# Mutating a minibinder against an archaeal N-acetyltransferase domain-containing protein

The target was an N-acetyltransferase domain-containing protein from a Candidatus Bathyarchaeota archaeon.

Target sequence: MKYPSKWRTEFTTINGVKVVFRPEQPTDTEMLWSMFSTMSKESLTNLLPPFTRNRIENWTEEIDYDELLAIVAVVDEKDSKRIIGTSSLRFELHVAHKHKAELGLTIHDDYQNMGIGTALLNHLLMVARSKKLKKVYLNASATNKRAVHIYKKAGFLIEGKLCKESFVNHRYRDEYRMAILL

Starting binder: MSIDEEIQRAKKFFEDLESEGFGVTSEDREEFFSLFERAMASKDEAEKRELWRQMLRIIFRILL

Modelled complex:
Amino acid sequence: MKYPSKWRTEFTTINGVKVVFRPEQPTDTEMLWSMFSTMSKESLTNLLPPFTRNRIENWTEEIDYDELLAIVAVVDEKDSKRIIGTSSLRFELHVAHKHKAELGLTIHDDYQNMGIGTALLNHLLMVARSKKLKKVYLNASATNKRAVHIYKKAGFLIEGKLCKESFVNHRYRDEYRMAILL
Amino acid sequence: MSIDEEIQRAKKFFEDLESEGFGVTSEDREEFFSLFERAMASKDEAEKRELWRQMLRIIFRILL
Repeated sequence: MKYPSKWRTEFTTINGVKVVFRPEQPTDTEMLWSMFSTMSKESLTNLLPPFTRNRIENWTEEIDYDELLAIVAVVDEKDSKRIIGTSSLRFELHVAHKHKAELGLTIHDDYQNMGIGTALLNHLLMVARSKKLKKVYLNASATNKRAVHIYKKAGFLIEGKLCKESFVNHRYRDEYRMAILL
Repeated sequence: MSIDEEIQRAKKFFEDLESEGFGVTSEDREEFFSLFERAMASKDEAEKRELWRQMLRIIFRILL
């Protein structure tokens, strides 16, 4: 699969931090590990509901960017690169569903509340519009009020409440199915 | 940090996911610890690193 370099872009935070948004590469495994292994428990818990299980196949032999487009957020720290965010659009392949995609997004605790999550979300929505999608959807924990607020501000609407949708931290969680119509 | 320390960090992280109820299946556990035991038994650093990366991919499968 050809690396979709056209989805690379840059964002600069209000306080001058430069962030590169780029498609995930098979060689990102160690930087992703560094990201996830240093996230807080709360942020790991808020990753769920998870992206689809098919995302894992992008890391085995070949990434299929037409099935899953994962975009990472990269910063330079002391002459090294660090992944501090990951996101994805999961494209539906069945003809009845190919007008829509599922969105996932997380930002490392150290870089939250700097506008990076909103910028990455807007970048994914730009990709979705350029692919002529009609709908982008996600699940969010009903108790993650900040995430629900951010998605609503971006134009997502709640389509339903999915009761006892996931089991995390030994508790059942309700989830909102949210979507934006493009 | 040594590769053996990274392997132990991955093991600890996996165990934490399991104990916190992140949906670790019995198949996930079996595959992960098979890789862990092979990595700890190996005397070849390149082999240890490849097994470690495979352990990390199982962790990502659970999280993502």

All structures and outcomes here were computed predictions, and no binding was measured.

## Trial 1: R to F at position 9, R to K at 57 and 61, L to K at 63

In terms of predicted binding, these mutations made the binder far inferior to the running best, the starting design. No reliable pose emerged. Binder R9 had hydrogen-bonded to target S37, which phenylalanine's ring cannot do, and L63 had rested against target F36, L44 and L47, probably poor surroundings for a charge.

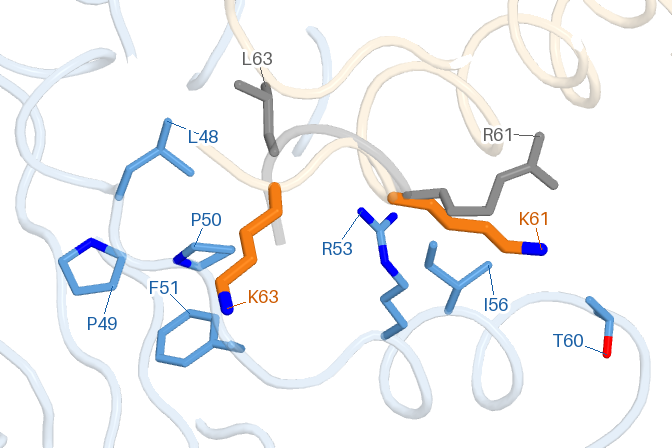
L to K at 63 and R to K at 61 on the earlier pose near target F51 and I56, with old side chains gray, new ones orange and target residues blue. Dashes in these pictures mark polar contacts in a single prediction; only those that persist from model to model count as bonds in the text.

## Trial 2: E to D at position 20, R to L at 53

Predicted affinity after this pair stood far below that of the running best, and placement became uncertain. Binder E20 and R53 had formed salt bridges with target K41 and E30, respectively. Shortening one and neutralizing the other may have weakened both attachments together.

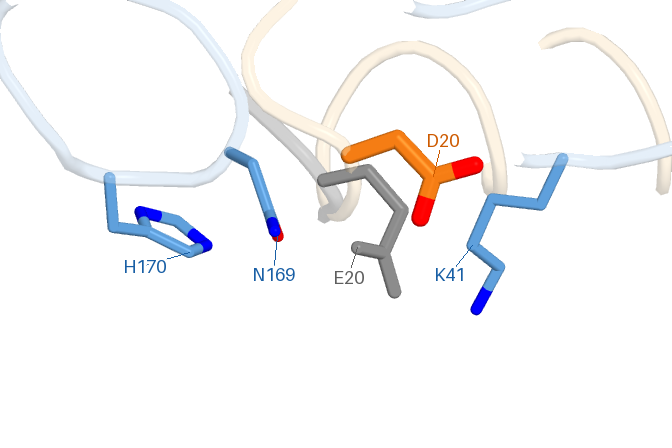
E to D at 20 on the earlier pose, with target K41, N169 and H170.

## Trial 3: E to Q at position 20, F to L at 22, L to T at 56, L to Y at 63

With these mutations, the modelled binder held the target far less firmly and lacked a convincing pose. Binder F22 had covered target L44, T45, L48 and V168, while L56 had met target T29 and W33. Smaller replacements, tyrosine's bulk at 63 or the lost charge at 20 could each have contributed.

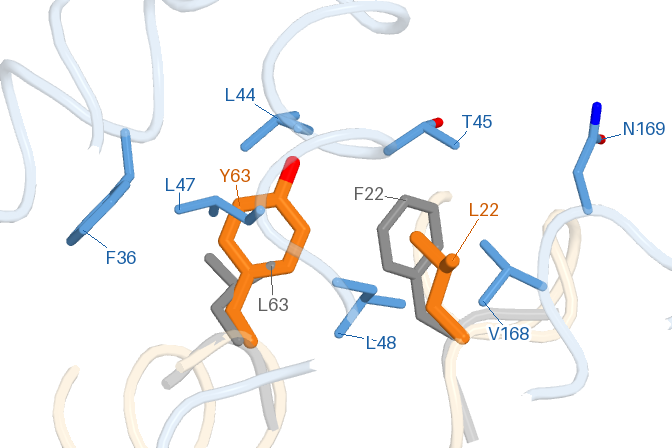
L to Y at 63 and F to L at 22 on the earlier pose, with target F36, L44 and L48.

## Trial 4: R to S at position 9, A to N at 10, G to S at 21, F to E at 60

For binding, this set was predicted to leave the design far inferior to the running best. No dependable complex emerged. Binder R9, A10 and F60 had all contacted target W33, with F60 also reaching target L32, F36 and W59. A carboxylate among those hydrophobic residues was one plausible liability.

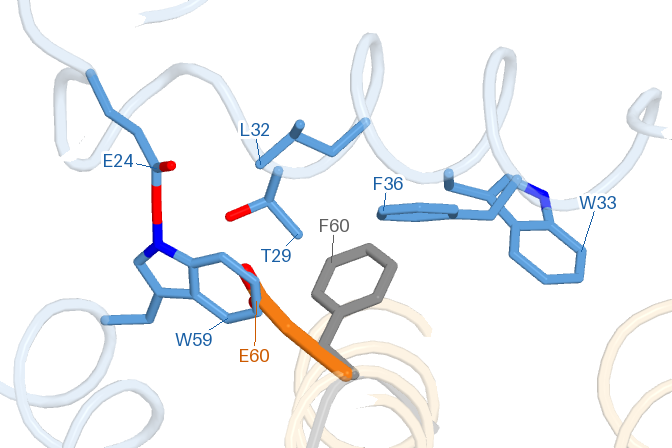
F to E at 60 on the earlier pose, with target L32, W33, F36 and W59.

## Trial 5: E to L at position 20, L to M at 64

Computed affinity after these mutations stood above that of the running best, and both were kept. Binder L20 gave up the salt bridge but lay against target K41, T45 and N169, retaining the backbone hydrogen bond to N169. Leucine may have suited the hydrocarbon portions of those side chains. The pose shifted, and binder residue 64 exchanged target F36, F51 and R55 for R53 and I56. Neither mutation was tested alone.

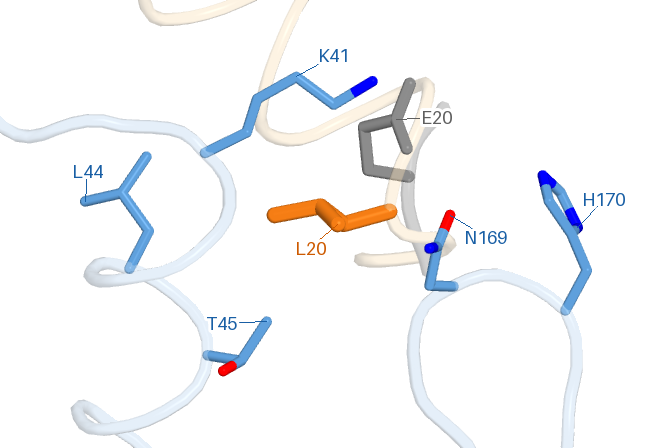
E to L at 20, with target K41, T45 and N169.

## Trial 6: S to L at position 19, L to M at 20, I to M at 59, F to Y at 60

With these substitutions, the binder was expected to hold the target far less firmly than the new running best. Its position was unresolved. Leucine at 19 removed the hydroxyl that had bonded to target K41, while tyrosine at 60 added one near target F36, I56 and W59, possibly without a partner.

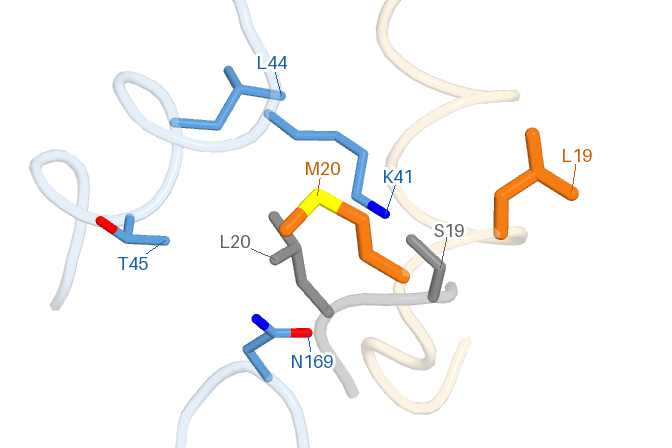
L to M at 20 and S to L at 19 on the earlier pose, with target K41 and N169.

## Trial 7: R to K at position 9, F to Q at 22

In predicted binding, this pair made the design far inferior to the running best. Binder R9 had touched target S37 and T38, and F22 had touched target L48. Without a trustworthy new pose, the cause remained unclear.

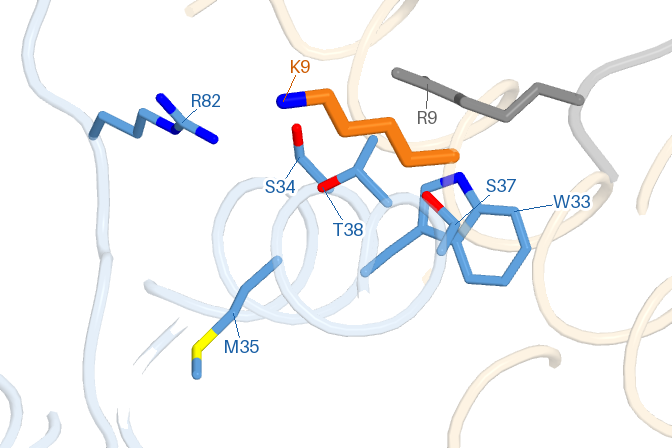
R to K at 9 on the earlier pose, with target W33, S37 and T38.

## Trial 8: F to Y at position 32, R to I at 57, F to M at 60, L to M at 63

Modelled affinity after these mutations fell far below that of the running best, with no settled pose. Isoleucine could not reproduce binder R57's hydrogen bond to the backbone of target W59. The other replacements may have disturbed packing around target W33, F36 and L47.

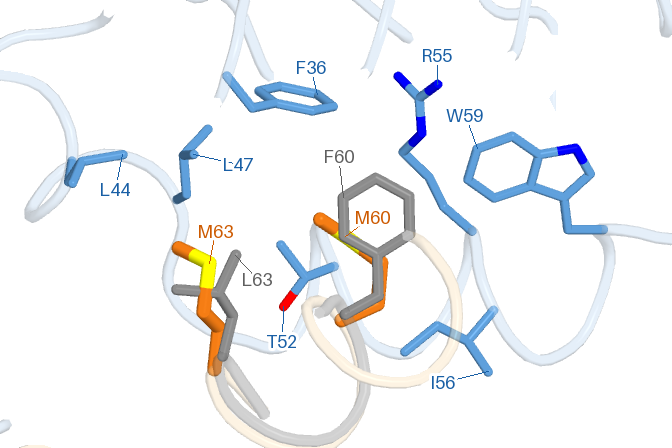
F to M at 60 and L to M at 63 on the earlier pose, with target F36, L47 and W59.

## Trial 9: D to P at position 16, F to Y at 60, R to A at 61, L to T at 63

With this set, the binder was predicted to grip far less firmly and could not be placed reliably. Proline may have distorted the first helix where binder D16 had met target K41. Threonine at 63 also offered target L47 less hydrophobic surface.

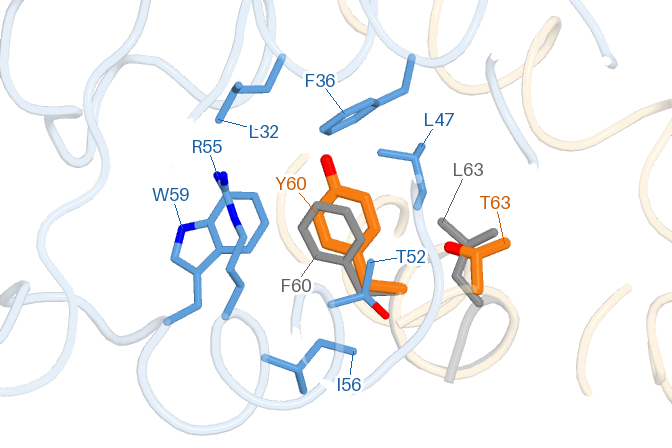
F to Y at 60 and L to T at 63 on the earlier pose, with target F36, L47 and I56.

## Trial 10: R to K at position 9, L to Y at 20, L to V at 63, M to F at 64

These mutations left the binder far inferior to the running best in computed binding. It moved to another surface: binder Y20 left the target K41 and N169 region for F11 and N122, and binder F64 met target N113, M114 and G115. These contacts apparently did not compensate for the abandoned site.

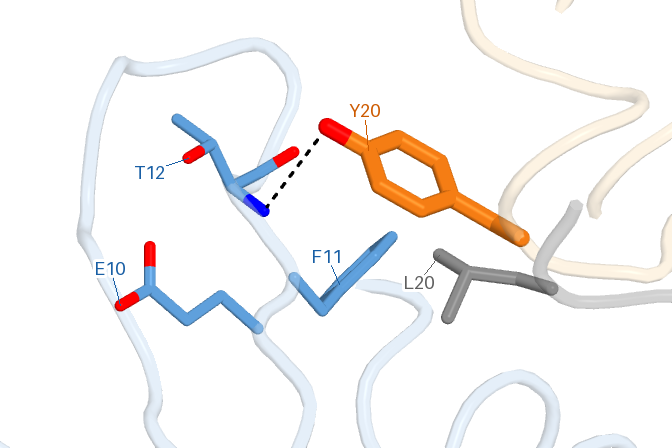
L to Y at 20, with the old binder laid onto the new pose beside target E10, F11 and T12.

## Trial 11: M to S at position 1, R to K at 9, S to D at 19, F to Q at 22

Predicted affinity after these mutations stood far above that of the running best, and all four were carried forward. Binder D19 kept the backbone hydrogen bond to target H170 and added another to that histidine, a reasonable partner for a carboxylate. The pose shifted, bringing salt bridges from binder D28 to target R55 and from binder R53 to target E30.

Binder K9 and Q22 only grazed the target, and both had appeared in trial 7, so the difference lay in S1, D19 or both. Since S1 made no stable contact, D19 seemed the likelier contributor.

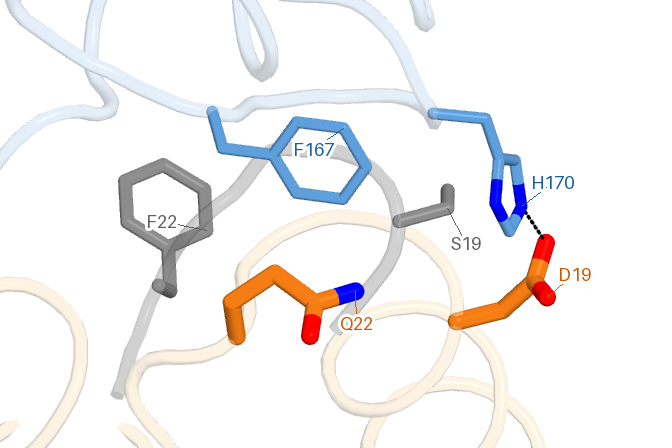
F to Q at 22 and S to D at 19, with the old binder laid onto the new pose beside target F167 and H170.

## Trial 12: L to I at position 17, D to E at 28, I to A at 59, R to S at 61

With these changes, the modelled binder held far less firmly than the running best. Binder E28 switched its salt bridge from target R55 to R53, and S61 traded a salt bridge with target E57 for a hydrogen bond to W59. Binder I17 and A59 made no lasting contacts, and D19 lost its backbone bond to target H170. The losses presumably outweighed the gains.

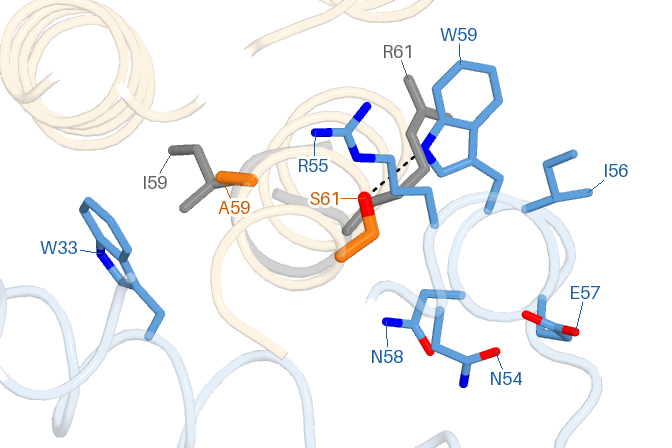
R to S at 61 and I to A at 59, with target W33, R55, E57 and W59.

## Trial 13: E to I at position 18, R to L at 53, Q to R at 54, F to V at 60

In terms of predicted binding, this set made the binder superior to the running best, and it was retained. Binder V60 touched just target L32 and F36, a narrower footprint than phenylalanine's. L53 replaced the salt bridge to target E30 with packing, so that bridge was dispensable here. Binder I18 and R54 had no consistent contacts.

Binder R61 now lay against target W59 and no longer crowded the like-charged target R55. That relief may have helped, but no single mutation could be credited.

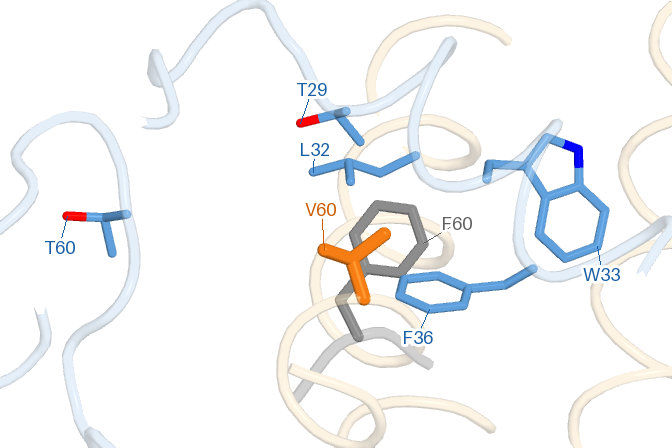
F to V at 60, with target L32, W33 and F36.

## Trial 14: F to Y at positions 33 and 36

Expected affinity after this pair stood about level with that of the running best, which was unchanged. Neither position, both in the binder's second helix, steadily contacted the target before or after, which probably explained the tolerance.

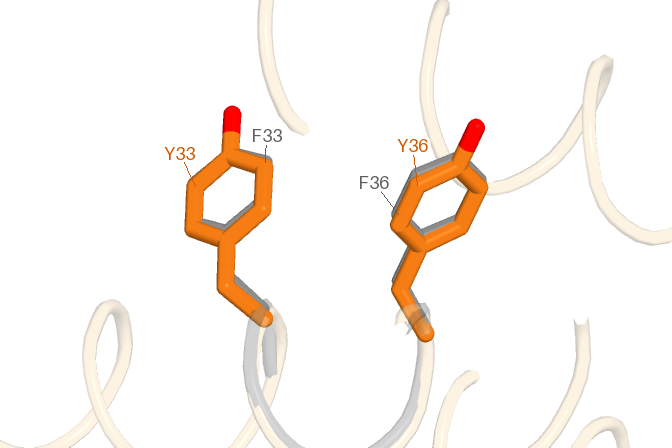
F to Y at binder positions 33 and 36, with no target residue near enough to draw.

## Trial 15: D to R at position 16, E to A at 50

With these mutations, the binder was predicted to hold about as firmly, and neither was kept. Binder R16 only brushed target K41 and L44, and position 50 remained out of contact. Binder R61 lost its packing against target W59 at little apparent cost.

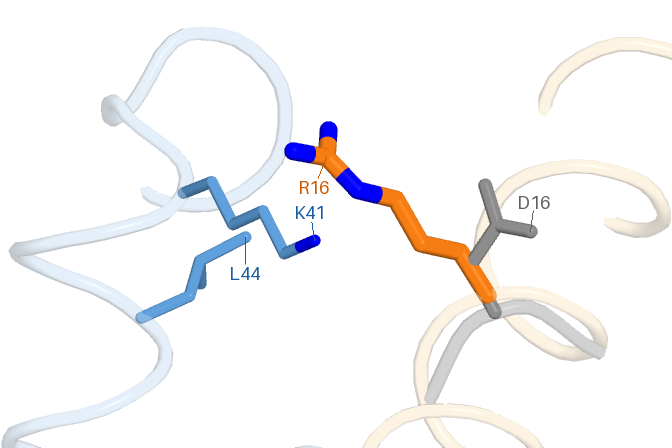
D to R at 16, with target K41 and L44.

## Trial 16: L to F at position 20, D to N at 28, L to F at 56, R to E at 57

For modelled binding, this set made the design far inferior to the running best, and no credible pose remained. Binder L20 had fitted against target K41, L44 and N169, and L56 against target W33, where phenylalanines may have been too bulky. Position 57, beside target T29, also reversed its charge.

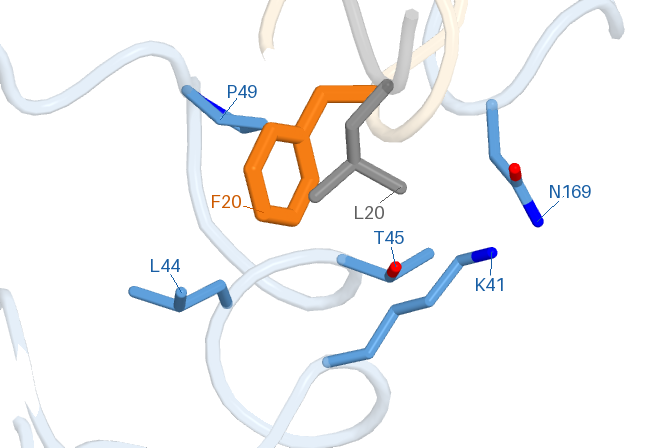
L to F at 20 on the earlier pose, with target K41, L44 and N169.

## The final design and the target's preferences

The best design came from trial 13 and included the mutations of trials 5 and 11. It was predicted to bind far better than the start, with a confidently modelled interface.

Final binder: SSIDEEIQKAKKFFEDLIDLGQGVTSEDREEFFSLFERAMASKDEAEKRELWLRMLRIIVRILM

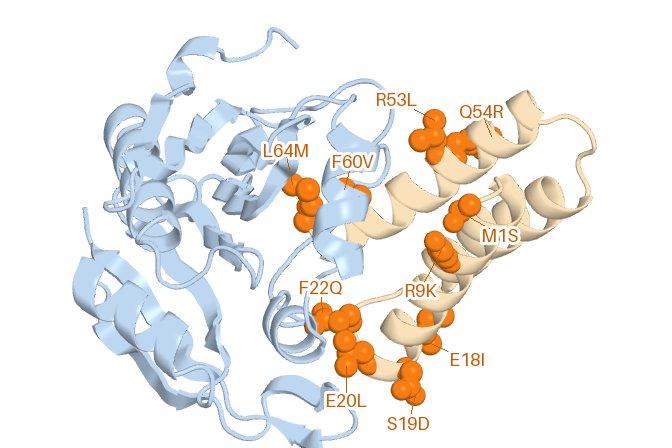
The final complex, with the target pale blue, the binder pale orange and side chains that differ from the start as orange spheres.

The predictions favored hydrophobic coverage of target L32, W33, F36, L44 and L47, supplied by binder F13, L56, I59, V60, L63 and M64. Compact valine sufficed at 60. Beside this patch, they favored leucine at binder position 20, against target K41 with a backbone bond to N169, and aspartate at 19, bonding to target H170. Polar contacts completed the final interface: binder Q22 bonded to the backbone of target L44 and T45, R49 paired with target E30, and R61 bonded to the backbone of target E57.

The predictions argued against charged or hydroxyl-bearing residues at binder position 60, aromatics at 20, and replacing L63 or R57. Each was tried only alongside other mutations, so these cautions remained inferences.